Target, the PTS system cellobiose-specific IIA protein from an Erysipelotrichaceae bacterium: MKNMELTCFNIISNAGAAKSAFLDALSAIKIKQFDSAKTKLKEGEHFLREAHKTHMGIISQEASGIKTEFSLLLMHAEDQINTAEIIKILVDELIQLYPKK

Starting binder, a 120-residue nanobody: QVQLQESGGGLVQAGGSLRLSCAASGSIFSEGVMGWYRQAPGKQRELVAAINSNGATLYANSVKGRFTISRDNAANTVYLQMNSLKPEDTAVYYCNVQVYGPDGETYSYWGQGTQVTVSS

A model of the two together, with the target as the first chain:
């Protein structure tokens, strides 16, 4: 039985939730809602960790010699997790440009 | 050890409804990604619906709008509400739970399946 669809689904959904949370954190900083921003950053980090854990399952399978078949769904999952990581990096830098108390 | 028990299958006439349940043992239910798969005779098993730990859902196009997946973490149970059933929905339905460990471990647990038969 193939479970790659479930794995890719979990990567895509968690990566998407992470991106949204990081962008919400930036939006909260812009209007000086610092406690909300902190909460959103923590949420984004949680979702990103879940995406990474799920993605590591694919990496470990290939490292053990089990071939991963190419698919558009897998490519989408890969680009979504990478995009979430890039957005986190940019949001972390952009937040530092805003004055705090 | 994780054990999954499906229930709610049976014989139903086209247009009818069934509700499948998958009860999971252990606390890993709240962390897992859960899916319903089905396999009709002579066909490959296919994913029907999935729900992850944060409530995101996915549906196969063939069941979208007719089937609803949900989870009850307090009862350690995932449900598949199947409405407007068609003869082509006839299959053995399997519950699957996947849990992902921090070191890349993937644990996959399957139920034994429950038969759904939709007569015209």
């Amino acid at each position: 039985m193939k479970n790659m669809e479930l794995t890719c689904f979990n990567i895509i959904s968690n990566a998407g939730a992470a991106k949204s949370a990081f962008l919400d954190a930036l939006s909260a900083i812009k209007i000086k809602q610092f406690d909300s921003a902190k909460t959103k950053l923590k949420e984004g980090e949680h979702f990103l960790r879940e995406a990474h854990k799920t993605h590591m399952g694919i990496i470990s399978q290939e490292a053990s010699g089990i071939k991963t078949e190419f698919s558009l769904l897998l490519m989408h999952a890969e680009d979504q997790i990478n995009t979430a990581e890039i957005i986190k990096i940019l949001v972390d830098e952009l937040i530092q440009l805003y004055p705090k108390k | 050890q994780v054990q999954l028990q499906e229930s709610g299958g049976g014989l139903v006439q086209a247009g009818g409804s069934l509700r499948l349940s998958c009860a999971a043992s252990g606390s890993i239910f709240s962390e897992g990604v859960m899916g319903w798969y089905r396999q009709a005779p002579g066909k490959q098993r296919e994913l029907v619906a999935a729900i992850n730990s944060n409530g995101a859902t996915l549906y196969a196009n063939s069941v979208k709008g007719r089937f609803t997946i949900s989870r009850d973490n307090a009862a350690n149970t995932v449900y598949l509400q199947m409405n407007s059933l068609k003869p082509e929905d006839t299959a053995v339905y399997y519950c699957n739970v996947q849990v992902y460990g921090p070191d890349g471990e993937t644990y996959s647990y399957w139920g034994q399946g429950t038969q759904v038969t939709v007569s015209s």

The site is a mostly helical surface near the target's N terminus. Binder V33, A50, N52, A56 and L58 gather around target F9, while binder N52, Q98, Y100 and S108 supply hydrogen bonds to a polar strip formed by target N3, T7, N10 and S13. Residues are numbered sequentially along each chain, not by an antibody scheme.

All structures and binding effects described here are computed predictions, not experimental results. Each variant is made from, and compared with, the best design so far, called the parent.

Grafting G to L at position 104 onto the starting design is predicted to loosen its grip on the target sharply. The CDR3 glycine only grazes target M56, G57 and S60, and the variant has no reliable bound structure. Such light contacts do not explain the loss, though the loop may benefit from glycine's flexibility. The change is dropped.

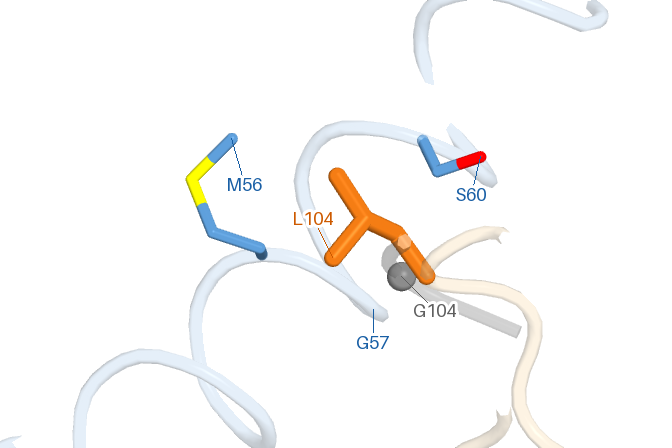
G to L at position 104, with the old residue in gray, the new one in orange and target M56, G57 and S60 in blue. These views use one predicted model apiece and draw its polar contacts as dashes; a bond that most other predictions lack is treated as absent in the text.

With A to G at position 50 and Y to F at position 100, the modelled complex stays about as strong as before. Binder F100 still rests against target T7 and T54 but lacks the hydroxyl and the hydrogen bond to T7. Packing around target F9 thins, and binder N52 loses its bond to target N10. New contacts from binder N96 to target L6 and from binder W110 to target N3 may compensate. The parent is retained.

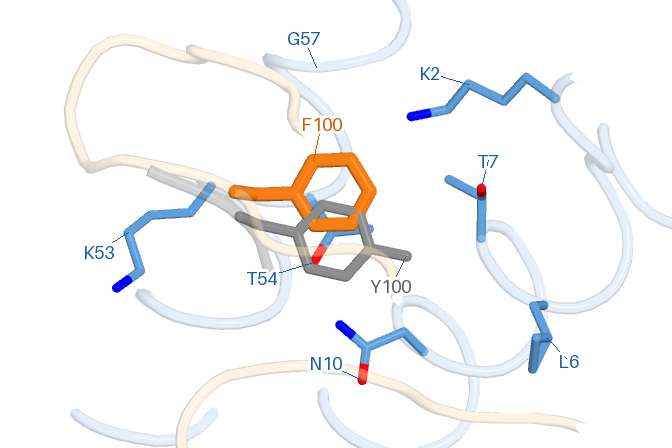
Y to F at position 100, among target residues including T7, N10 and T54.

Per the model, Q to S at position 98 severely impairs recognition of the target. In the parent, this CDR3 glutamine hydrogen-bonds to target N3 and T7, whereas the variant cannot be placed with confidence. Serine is also polar but is probably too short to span those partners. Q98 stays.

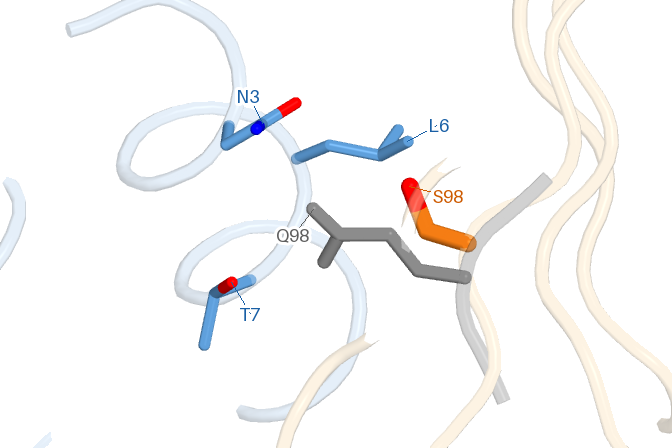
Q to S at position 98, beside target N3, L6 and T7.

Judged against the parent, combining L to Q at position 58, N to T at position 96, D to L at position 103 and G to L at position 104 confers greatly diminished predicted binding. Binder L58 lies against target F9 in the parent, and the other replaced residues make only glancing contact. No dependable complex emerges, and the set is discarded. The change at 104, damaging by itself, could suffice to explain this.

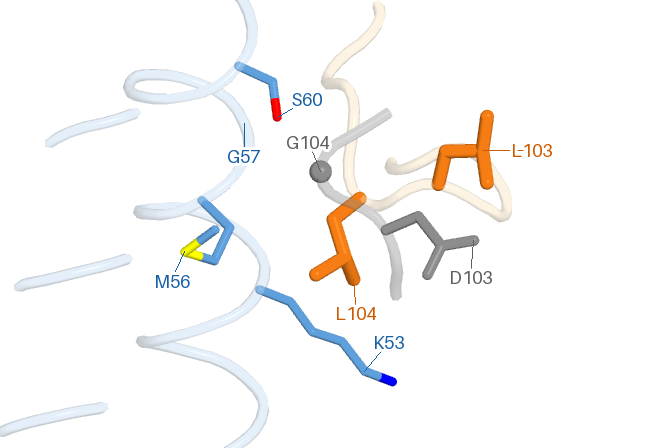
G to L at position 104 and D to L at position 103, near target K53, M56, G57 and S60.

Introducing V to M at position 33, N to L at position 52, T to I at position 57 and G to R at position 101 is expected to loosen the parent's grip greatly. Binder V33 normally fits against target L6, F9 and N10, and binder N52 hydrogen-bonds to target N10 and S13. Methionine may crowd this patch, and a leucine side chain cannot make those bonds, but the variant's placement is uncertain and no single cause is isolated. None of the changes is kept.

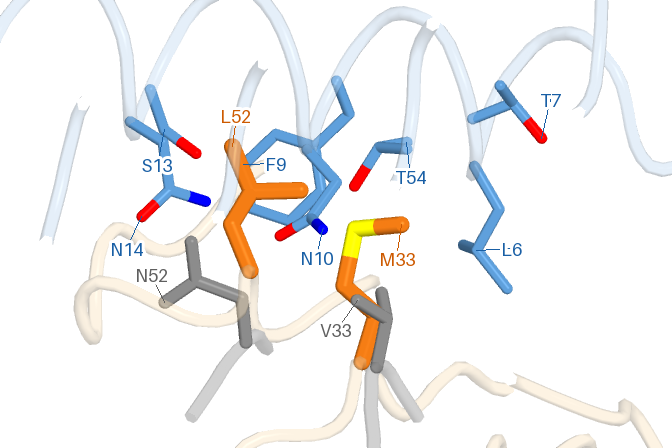
V to M at position 33 and N to L at position 52, overlaid on the parent's pose near target L6, F9, N10 and S13.

After I to V at position 51, the computed complex holds about as well as before. Either side chain only brushes target F9, so shortening it by a carbon appears to cost the interface little. The starting design remains the parent.

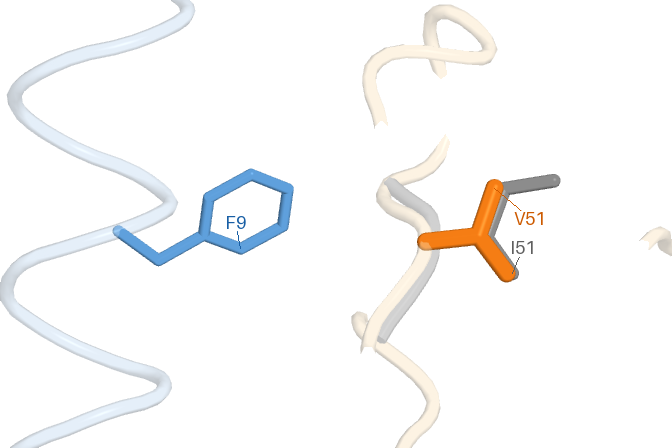
I to V at position 51, with target F9.

According to the model, S to K at position 53 enhances recognition of the target. The CDR2 serine has no consistent partner, while the longer, positively charged lysine lies against target E50 and forms a salt bridge with it. That attraction seems to outweigh the like charge of the target's own K53 nearby. Binder Y37 and W110 also gain contact with target N3, and binder N96 gains a hydrogen bond to it. This variant becomes the parent.

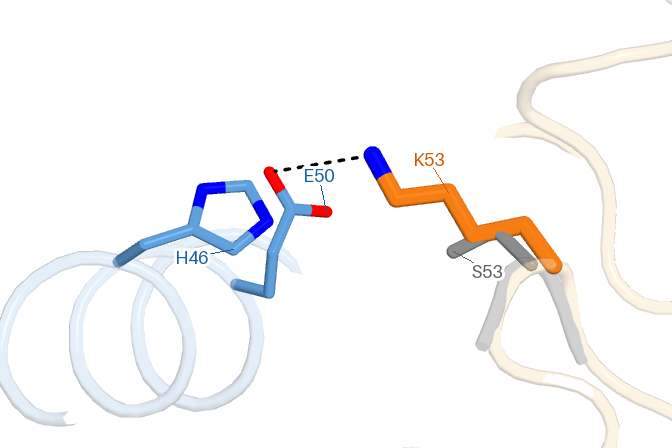
S to K at position 53, with target H46 and E50.

Relative to this new parent, N to L at position 96, Y to E at position 100, G to R at position 101 and D to I at position 103 together confer much weaker predicted binding. The set removes the amide that bonds to target N3 and the aromatic side chain that covers target T7 and T54, and it yields no credible binding arrangement. Either loss could matter, as could the rearranged charges in CDR3. The parent stands.

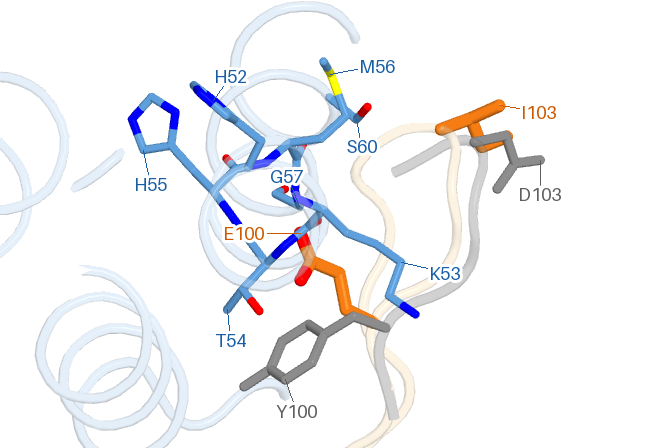
Y to E at position 100 and D to I at position 103, overlaid on the parent's pose near target K53, T54, M56 and S60.

Grafting V to F at position 33, Q to L at position 98, G to D at position 104 and T to I at position 106 onto the parent markedly loosens its modelled grip. The variant's contacts cannot be assigned reliably. Leucine cannot reproduce the hydrogen bonds from binder Q98 to target T7 and the backbone of target N3, and phenylalanine may be too bulky for the valine's place beside target F9. These effects cannot be separated, and the set is dropped.

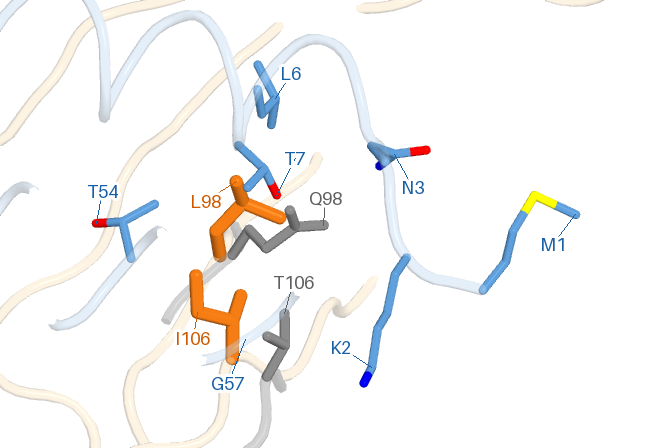
Q to L at position 98 and T to I at position 106, overlaid on the parent's pose near target K2, N3, L6 and T7.

Owing to N to I at position 96, the predicted complex weakens. Isoleucine nestles against target N3 and L6 but gives up the asparagine's hydrogen bond to N3. Farther away, binder N52 loses its bond to target N10 and binder K53 its packing against target E50. Although other contacts form, including a hydrogen bond from binder Y37 to target E5, they apparently do not repay these losses. N96 is retained.

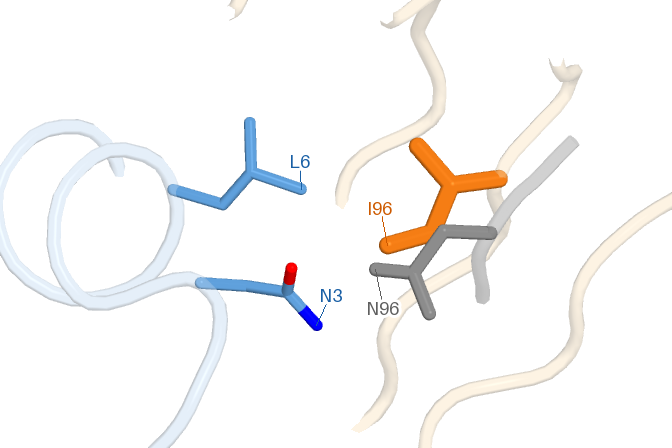
N to I at position 96, beside target N3 and L6.

Per the model, a variant with V to S at position 33, N to Q at position 52, N to L at position 54 and G to Y at position 104 recognizes the target far less well. It has no well-defined bound position, so any explanation is tentative. Serine offers less nonpolar surface to target L6 and F9, and the longer glutamine may misplace the amide that bonds to target N10 and S13. The parent is unchanged.

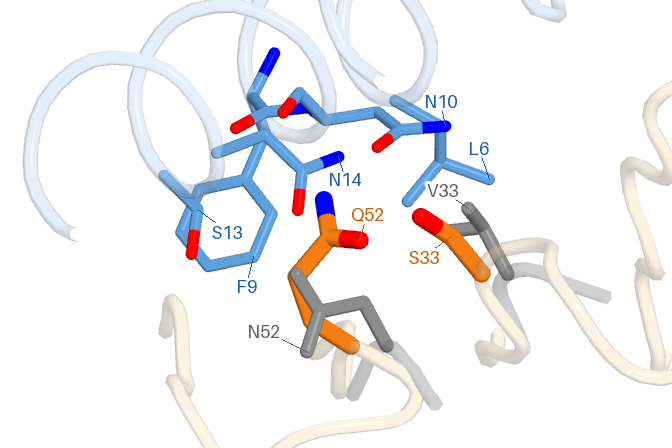
N to Q at position 52 and V to S at position 33, with target L6, F9, N10, S13 and N14.

Compared with the parent, A to S at position 56, Q to E at position 98, G to L at position 104 and T to S at position 106 confer diminished computed binding. Binder E98 keeps the bond to the backbone of target N3 but not the bond to target T7. Binder S56 only skims target F9, which the alanine pressed against, while binder S106 still meets target K2. The set is not adopted, but the complex remains defined, so leucine at 104 can evidently be accommodated in some contexts.

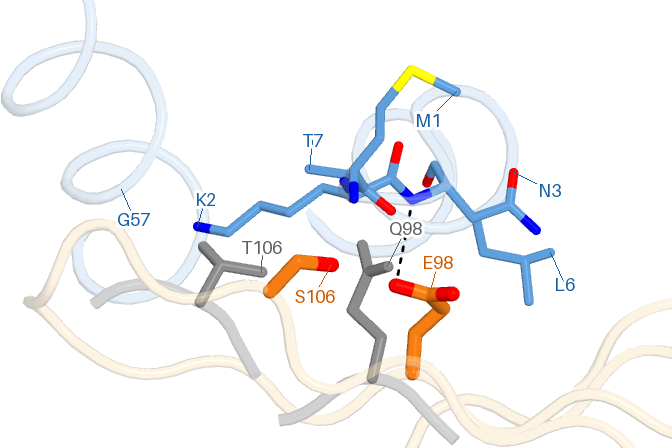
Q to E at position 98 and T to S at position 106, near target K2, N3, L6 and T7.

Adding N to I at position 54 and L to M at position 58 to the parent improves its predicted grip. Binder I54 trades a hydrogen bond to target N14 for packing against target S13 and N14, and keeps contact with target F47. Binder M58 sits on target F9 as the leucine did, and binder Y100 gains contact with target N10. A nonpolar side chain plausibly suits the F47 ring, although neither change is tested alone. Both are carried forward.

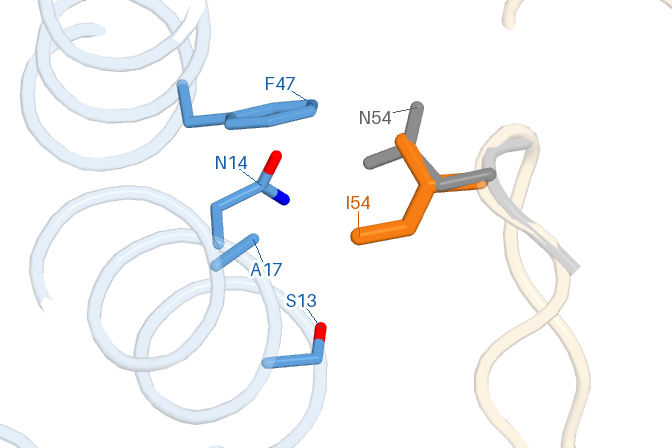
N to I at position 54, with target S13, N14, A17 and F47.

Owing to A to T at position 50 and N to D at position 96, the modelled complex weakens drastically. The parent's small A50 fits against target F9 and its N96 bonds to target N3, but the variant gives no trustworthy structure for comparison. The branched threonine may crowd the ring, or aspartate may suit N3 poorly because it adds charge and cannot donate a side-chain hydrogen bond. Neither change is kept.

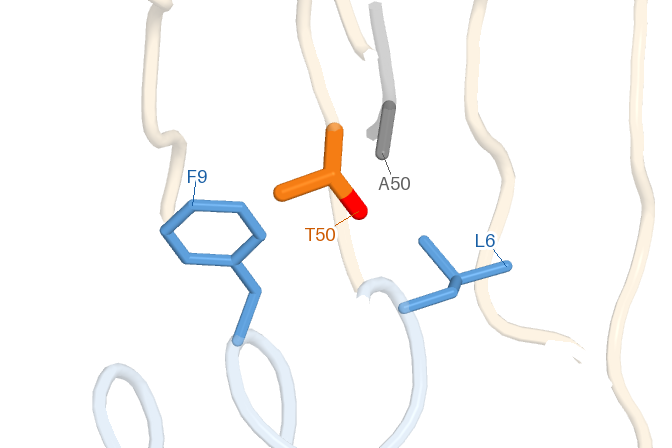
A to T at position 50, beside target L6 and F9.

In the model, F to L at position 29, M to T at position 34, G to M at position 101 and P to D at position 102 jointly enhance recognition of the target. The contacts do not explain the gain. Binder positions 29 and 34 have no persistent partner before or after, positions 101 and 102 remain at the fringe of target K53, and binder I54 loses its packing with target S13. Altered loop shape, or attraction between binder D102 and target K53, is possible. This variant becomes the parent.

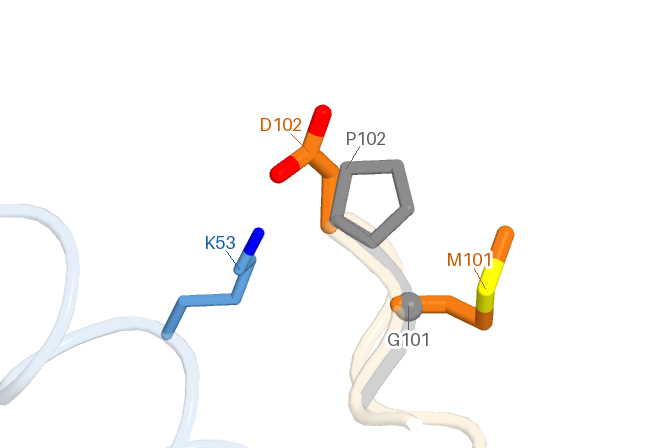
G to M at position 101 and P to D at position 102, with target K53.

Judged against that parent, N to F at position 52 confers far poorer predicted binding. The asparagine touches target F9 while hydrogen-bonding to target N10 and S13, and the variant finds no convincing fit. A large nonpolar ring probably suits neither the space nor the polar partners here, consistent with the setbacks for variants carrying leucine or glutamine. N52 stays.

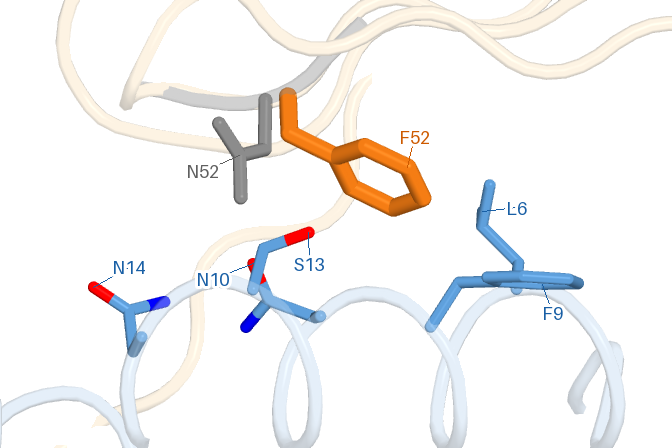
N to F at position 52, with target L6, F9, N10, S13 and N14.

Grafting I to N at position 54, M to N at position 58, Y to F at position 100 and T to S at position 106 onto the parent is predicted to loosen its grip severely. Polar amides replace the nonpolar side chains on target F47 and F9, and the hydroxyl at position 100, beside target T7, is removed. The bound arrangement is unresolved. Because F100 is tolerated in an earlier variant, the CDR2 changes are plausible causes, though not isolated ones. The parent is kept.

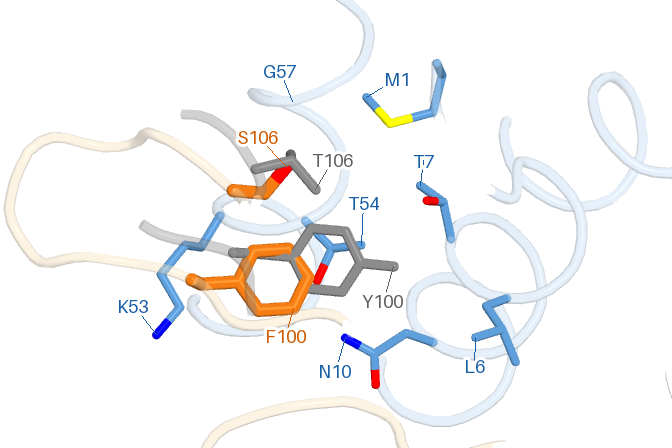
Y to F at position 100 and T to S at position 106, overlaid on the parent's pose near target T7, K53, T54 and G57.

The best design overall carries L29, T34, K53, I54, M58, M101 and D102. It is predicted to bind far better than the starting nanobody, and its interface is modelled with confidence.

Final sequence: QVQLQESGGGLVQAGGSLRLSCAASGSILSEGVTGWYRQAPGKQRELVAAINKIGATMYANSVKGRFTISRDNAANTVYLQMNSLKPEDTAVYYCNVQVYMDDGETYSYWGQGTQVTVSS

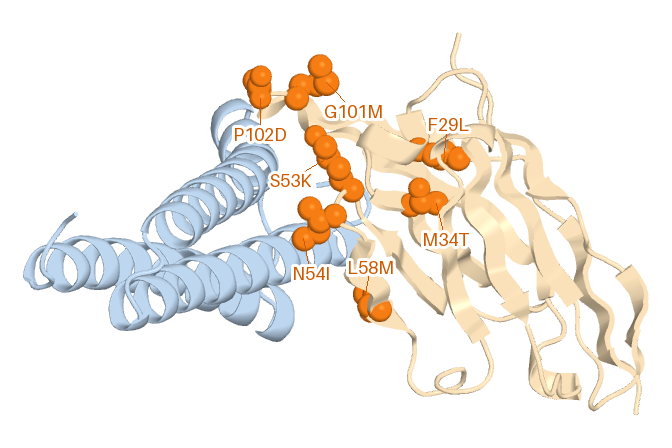
The whole final complex, with the target in pale blue, the binder in pale orange and the side chains that differ from the start as orange spheres.

Against this target, the predictions favor a nonpolar cradle for target L6 and F9, flanked by well-placed hydrogen bonds. Binder V33, L47, A50, A56 and leucine or methionine at 58 form the cradle. The polar anchors are binder N52, facing target N10 and S13, and binder Q98, spanning target N3 and T7, supported by binder N96 and S108 at target N3. An aromatic ring at binder position 100 covers target T7 and T54, and its hydroxyl appears dispensable in at least one context. At the edge of the site, the predictions favor lysine at binder position 53 for target E50 and, alongside M58, isoleucine at binder position 54 for target F47. The changes at 29, 34, 101 and 102 are supported only as a group.

The predictions argue against a bulky ring at binder position 52, a short side chain at 98 and a nonpolar one at 96. They also favor keeping G104 despite its slight contact, since every variant that replaces it fares worse. On the weaker evidence of combined changes, it is also best to avoid replacing binder V33, enlarging A50, or putting a polar residue at 58 or a charge at 100.